# Fitting a helical minibinder to a TIGR01777 family protein

A protein surface that mixes oily side chains with positive charges poses a double problem: a binder must cover the nonpolar groups while leaving the charged ones access to water or a polar partner. This site on a TIGR01777 family protein from Thermodesulfobacteriota presented such a mixture, with tryptophan, phenylalanine and leucine alongside lysine and arginine.

Target sequence: MKKIFVIGGTGFIGSHLISKLLKEDFEIYVLARNKEKAKKIPSPCKVVFGDPTKEGDWQTQLNTADIVINLAGQNIFSRWNENYKKLILESRVKSTENIVSSLKNGAFLINAGAIGYYGDKGETLVTEDSSPGDDFLAKVCIEWEKSALKAKEKRGKVIITRFGIVLGKGGMLSKILPIFKWGLGGTLGKGNQWFSWIHIDDLVSAILFLIKNEKEGIYNFVSPNPVTNKEFTKTLGNILKRPTFFRVPIFVMKLFFGEVANAITSSIKAYPKNLLSAGFNFKFENIKSALENLIKETL

Starting minibinder, 77 residues: GDSDEDDKKYRKEIRKLLKELLEVFYEYVEKHPEDDDNEDIFDHIVDLSFEGLDPSVSLKKVIKKLKEAIKKVKAKL

This is the structural model for those sequences.
Amino acid sequence: MKKIFVIGGTGFIGSHLISKLLKEDFEIYVLARNKEKAKKIPSPCKVVFGDPTKEGDWQTQLNTADIVINLAGQNIFSRWNENYKKLILESRVKSTENIVSSLKNGAFLINAGAIGYYGDKGETLVTEDSSPGDDFLAKVCIEWEKSALKAKEKRGKVIITRFGIVLGKGGMLSKILPIFKWGLGGTLGKGNQWFSWIHIDDLVSAILFLIKNEKEGIYNFVSPNPVTNKEFTKTLGNILKRPTFFRVPIFVMKLFFGEVANAITSSIKAYPKNLLSAGFNFKFENIKSALENLIKETL
Amino acid sequence: GDSDEDDKKYRKEIRKLLKELLEVFYEYVEKHPEDDDNEDIFDHIVDLSFEGLDPSVSLKKVIKKLKEAIKKVKAKL
């Protein structure tokens, strides 16, 4: 029975991943910062207390793991001042450095990333071979990946998962869905920007697929069929049978978020070249079927 | 009231108040783009939107909360 150690296991993605892993033959350990977070961890997972940005006893338990899955990160949806930017970067880099230093020989590291790595590429389809962006979020993604890739210098195997916009019964969708149900949904600005998404079930299945097939390398975790924000908005509205004319002006987003507004409004048309080449089969390739799945069982 | 006609009236009022709350919030964000409270205000709007969809929750109470939220955001303008 292989041991899996999960950092960030109490969050939206982490909780769905753990549910998937529990159906397999793994011994699962989950890092929790405190007892409140630990309450979210299902039996029979084993709780390990610690802060991944700081050295501690949790690293001894991590050193026993065959597979380490790092989903740790600071929330990026708050106002970005220089102190908060430092927290975003440090939470990812310090956590990853501490994780890498504690890996046992031959362990697999699956490290979260984001398609924000690429920056705004307009209409250009990007694959894992495409150059990075130069904005703040791209710099965070670059440094995050560099920290994880140091595991190769220590004979570790590394998977980098560049997540798109994750659709599930949490995250972004849970925040916008009730507004759309009241007929108050709409596009972000003109809505022409590309929206590279992945269904949460495909995300967690892809992680398990890569583990089971002993893959490594960099993977865009997105559906092969990205849509524009306008297409997403109209599709969601049509499923809910509600109008979507209540547009959010782009200048509001820029004023509210500063540099982050560029990343949030950035057009990133990402393609999952490496997942497809590895033989992964998506269950939800189409935005309509993905949203129908997520909405039918929620309300 | 508690009749089906009252429910329809209350739901129309809730949609109207949610629309007003979102508009006032967008005006607030435009005037105060770096306010740390902006995320909390939006999360509160989302919570009220969910309450209005919950069949176990009094629609009159949701209306009252929406009016209070609008007053709070307007007072900060």

All structures were predicted, and each effect came from comparing modelled interfaces rather than from measurement.

The binder approached with two helices. Helix 1 lay against the target's W182, L184, F246 and nearby nonpolar residues. Helix 2 also reached the target's W182, along with P178, K175, S78 and R79. Each candidate carried substitutions in the best binder so far, called the baseline.

## 1. L18A and E23P

The pair L18A and E23P was computed to be strongly unfavorable. In the baseline, these helix 1 residues rested against the target's W182 and F246, respectively, whereas the candidate could not be placed reliably. Alanine removes much of leucine's nonpolar surface, and proline interrupts helical hydrogen bonding, so either could have been responsible.

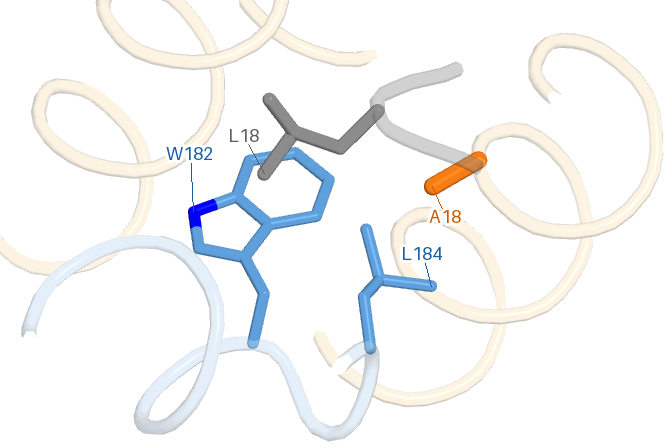
The binder's L18A is shown near target W182 and L184, with the old side chain gray, the new one orange and target residues blue. The close-ups each come from a single predicted structure, whose polar contacts are dashed; the text goes by what most predictions agree on, which may be fewer bonds.

## 2. L22Y, D35V, D36W and N38M

Together, L22Y, D35V, D36W and N38M were computed to be highly unfavorable. Binder L22 had touched target L184 and F246, while on helix 2, D36 had formed a salt bridge with target R79 and N38 had met target F256. The binder's loop residue D35 had no consistent partner. No dependable binding arrangement emerged, perhaps because larger side chains crowded the interface or because the charge pair was lost.

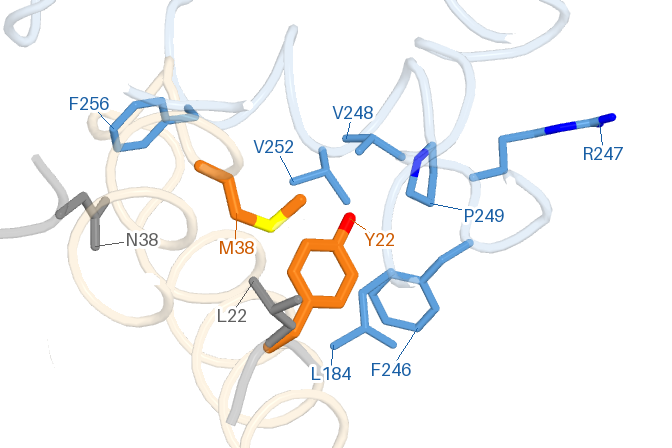
L22Y and N38M are overlaid on the baseline pose, near target L184, F246, V252 and F256.

## 3. R15S, D36E, D43E and V46D

A candidate combining R15S, D36E, D43E and V46D was computed to be markedly unfavorable, and its position on the target was uncertain. Binder R15 had hydrogen-bonded to the backbone of target W182 and G183, a reach that serine probably could not match. V46D put a charge where valine had leaned on target K175. The glutamates preserved the charges that had paired with target R79 and K175, but on longer side chains. No individual effect was isolated.

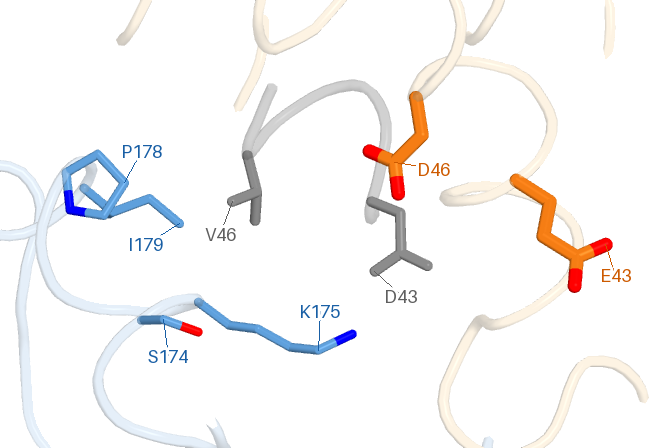
V46D and D43E are superimposed on the baseline pose beside target K175, P178 and I179.

## 4. I14F, R15K, P33D and D36A

The set I14F, R15K, P33D and D36A was computed to be unfavorable by a wide margin. Binder I14 and R15 had both contacted target W182, the loop residue P33 had touched target L255, and D36 had paired with target R79. With no trustworthy complex to inspect, disturbed packing around the tryptophan, an altered loop and a missing salt bridge all remained possible causes.

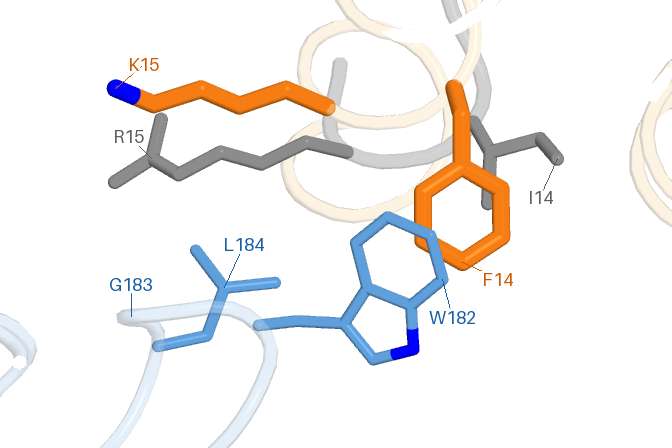
R15K and I14F are laid onto the baseline pose with target W182, G183 and L184.

## 5. L53N

On its own, L53N was computed to be strongly unfavorable. This helix 2 leucine had nestled against target P178, K181 and W182, and the asparagine variant had no reliable placement. Asparagine is close to leucine in size but polar, which suggests that this baseline depended on nonpolar contact there.

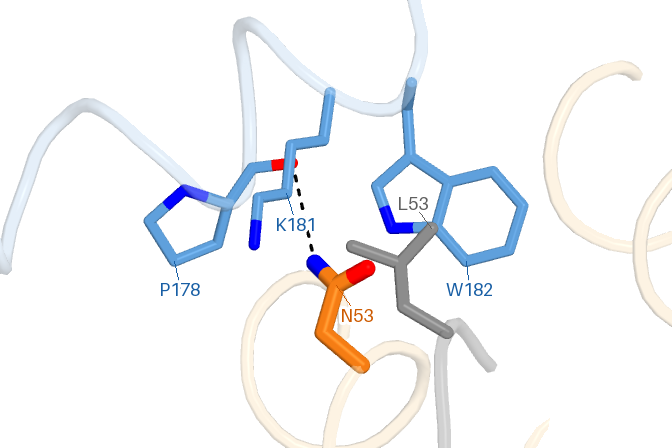
L53N appears beside target P178, K181 and W182.

## 6. R15I

The single substitution R15I was computed to be highly unfavorable, so the starting design remained the baseline. Arginine had both lain against target W182 and donated hydrogen bonds to the backbone of W182 and G183. Isoleucine offers nonpolar surface, but its side chain cannot make those bonds. Their loss plausibly explained why the prediction no longer settled on a bound arrangement.

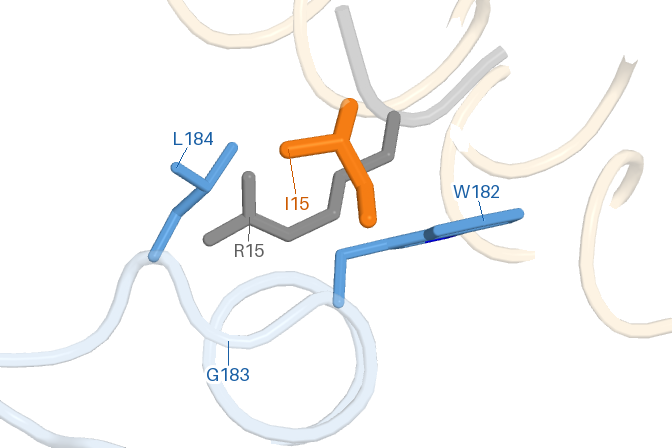
R15I is drawn with target W182, G183 and L184.

## 7. F42L and S49A

The pair F42L and S49A was computed to be favorable, and this candidate became the baseline. On helix 2, F42 had contacted target I179, whereas L42 met target L255 and F256. Binder A49 kept serine's contact with target P178 and the hydrogen bond from its own backbone to target W182, so the hydroxyl appeared dispensable. Binder Y26 also gained contact with target V252. Leucine may have fitted the nonpolar patch better, and alanine generally stabilizes helices, but their contributions were not separated.

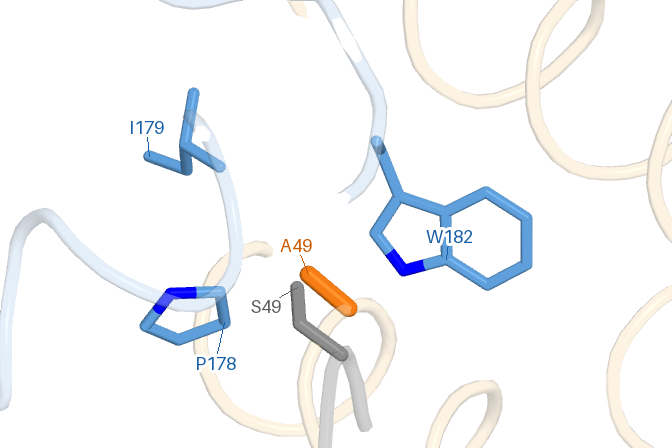
S49A is shown alongside target P178, I179 and W182.

## 8. L42F and L53Y

Combining the reversal L42F with L53Y was computed to be sharply unfavorable. Binder L42 had engaged target L255 and F256, and L53 had lain against target P178, K181 and W182. Aromatic rings may have been too bulky in this combination, although the modelled complex was too uncertain to show a specific clash.

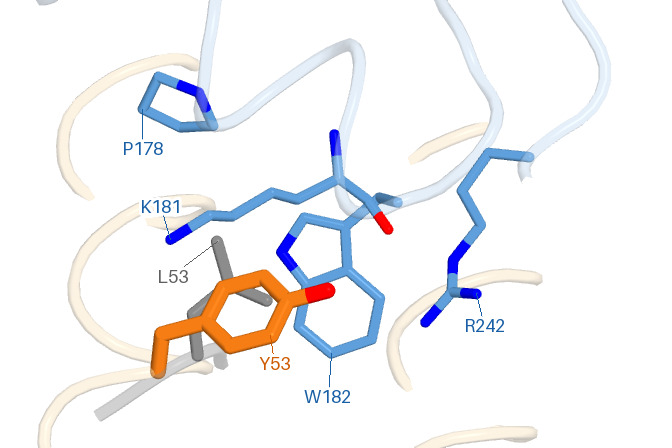
L53Y appears with target P178, K181, W182 and R242.

## 9. R11I and A49W

Made together, R11I and A49W were computed to be strongly unfavorable, leaving no credible binding geometry. Binder R11 had touched target W182 from helix 1, while A49 had approached it from helix 2. Because the backbone at position 49 came close enough to hydrogen-bond to the target, a large indole there may have forced the surfaces apart. R11I could also have contributed.

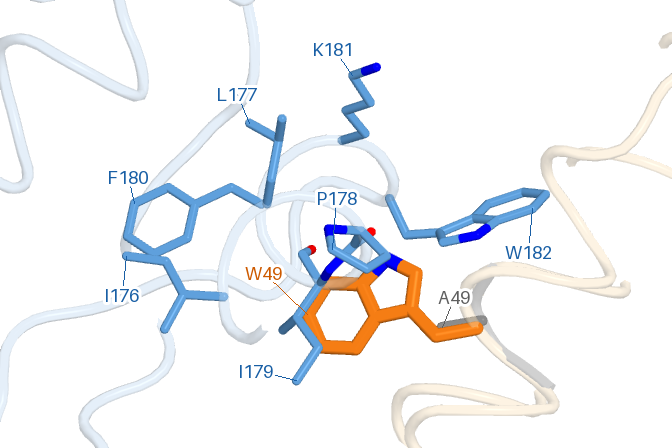
A49W is overlaid on the baseline pose near target P178, I179, K181 and W182.

## 10. V29L and A49M

The candidate carrying V29L and A49M was computed to be very unfavorable and could not be positioned with confidence. On helix 1, V29 had sat against target F251, V252 and L255, while A49 had adjoined target P178 and W182. Both replacements were nonpolar but larger. The result fitted the idea of limited room at position 49, though V29L was not ruled out as the cause.

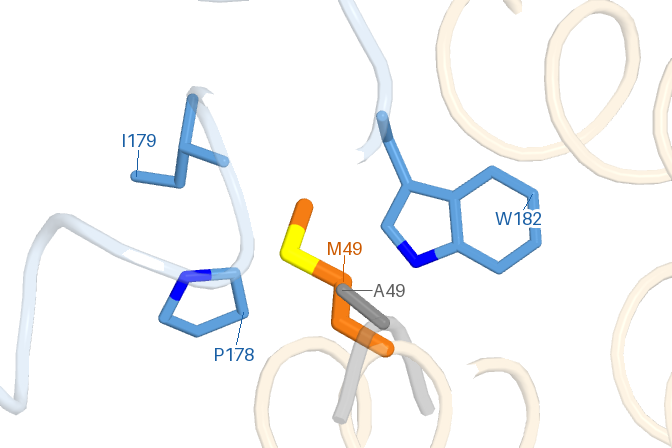
A49M is drawn beside target P178, I179 and W182.

## 11. R11K

By itself, R11K was computed to be favorable and was carried forward. Lysine rested on target W182 just as arginine had, keeping a positive charge and a hydrocarbon stretch suited to lying along an aromatic ring. The contacts did not explain the gain.

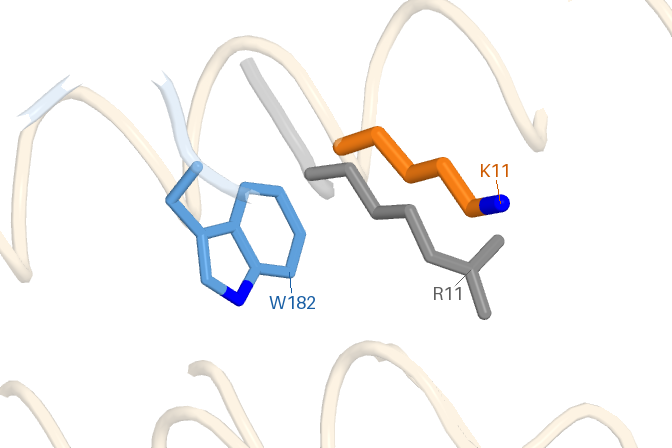
R11K is shown next to target W182.

## 12. E39Y, D43N, F50D and L53N

The helix 2 substitutions E39Y, D43N, F50D and L53N were jointly computed to be favorable, and all entered the baseline. Binder E39 and D43 had both formed salt bridges with target K175 in the preceding baseline. Now Y39 lay against target F77 and S78, a plausible setting for an aromatic ring, while the neutral N43 hydrogen-bonded to K175.

Binder D50 retained phenylalanine's contact with target P178. N53 kept target K181 and W182 but lost P178, which binder V46 now touched. Since L53N alone had been strongly unfavorable in candidate 5, its effect apparently depended on the surrounding sequence. Either its companions or the substitutions adopted earlier may have compensated.

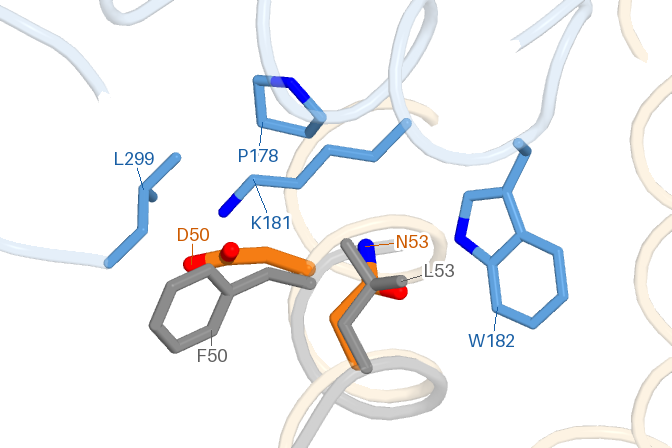
L53N and F50D appear with target P178, K181, W182 and L299.

## 13. K11Y, D36Q, D50I and G52M

As a group, K11Y, D36Q, D50I and G52M were computed to be heavily unfavorable. Binder K11, D36 and D50 had contacted target W182, R79 and P178, respectively, and G52 had only grazed W182. The candidate lacked a convincing bound structure. Removing acidic groups near a positively charged surface may have hurt, as may adding bulk around the tryptophan.

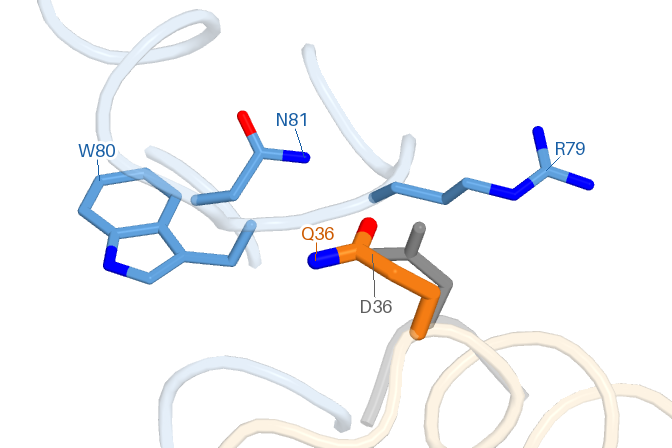
D36Q is superimposed on the baseline pose near target R79, W80 and N81.

## 14. L22M

L22M alone was computed to be unfavorable and was not kept. On helix 1, methionine preserved leucine's contact with target L184 but exchanged target F246 for I179. Binder N53 also gained a hydrogen bond to the backbone of target P178, yet the design still fell behind. Branched leucine may have suited this space better than the more flexible methionine.

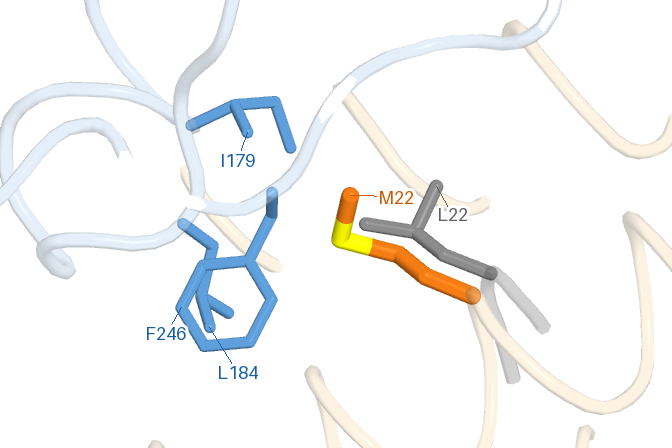
L22M is drawn among target I179, L184 and F246.

## 15. L22M and V29I

Pairing L22M with V29I was computed to be strongly unfavorable. This time binder M22 reached target I179 while retaining L184 and F246, so losing F246 could not be a general explanation for the methionine results. Binder I29 kept target L255 but traded V252 for F251. The larger setback than with L22M alone suggested that isoleucine's extra bulk added a cost in this context.

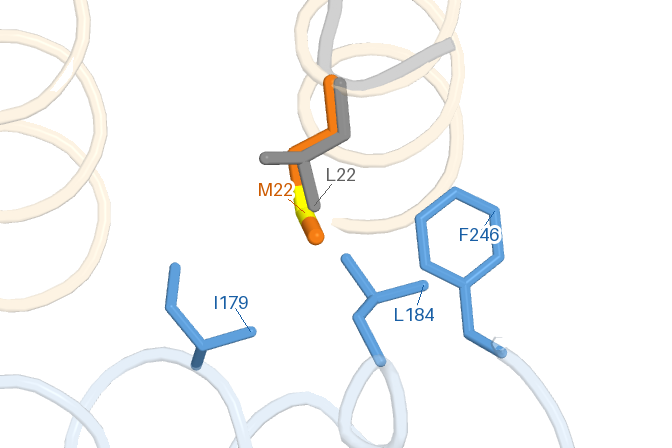
L22M from this pair is shown with target I179, L184 and F246.

## The resulting design

Candidate 12 was the best overall, carrying R11K, E39Y, F42L, D43N, S49A, F50D and L53N. It was computed to be far more favorable than the start, and its interface was predicted with confidence.

Final sequence: GDSDEDDKKYKKEIRKLLKELLEVFYEYVEKHPEDDDNYDILNHIVDLADEGNDPSVSLKKVIKKLKEAIKKVKAKL

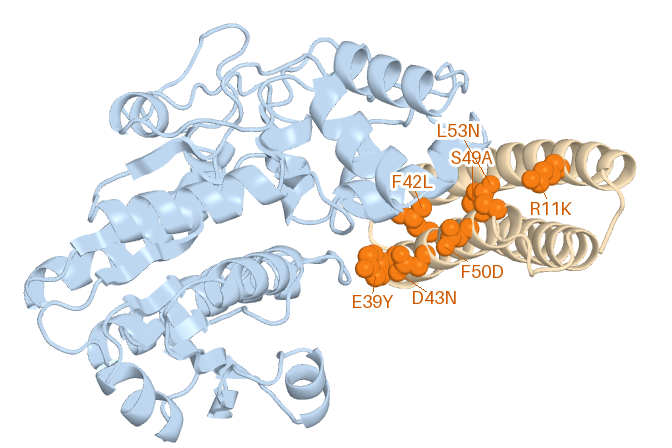
The final complex shows the target in pale blue and the binder in pale orange, with side chains that differ from the start as orange spheres.

## What this target wants from a binder

The predictions favored surrounding target W182 with binder K11, I14, R15, L18, A49 and N53. Arginine at position 15 supplied hydrogen bonds to the target backbone, and a small residue at 49 appeared to permit a close approach. Along the target's nonpolar patch, they favored binder L22 against L184 and F246, with binder Y26, V29 and L42 covering the region around target V252, L255 and F256. Elsewhere, the preferred combination placed an aromatic Y39 by target F77, a polar N43 by target K175 and an acidic D40 by target R79.

The predictions disfavored isoleucine at binder position 15 and methionine at 22. Combined substitutions also cautioned, less directly, against bulk at 49, larger residues at 29 and proline within helix 1. Asparagine at 53 was accepted only alongside other changes, so the predictions supported keeping it with the sequence in which it succeeded.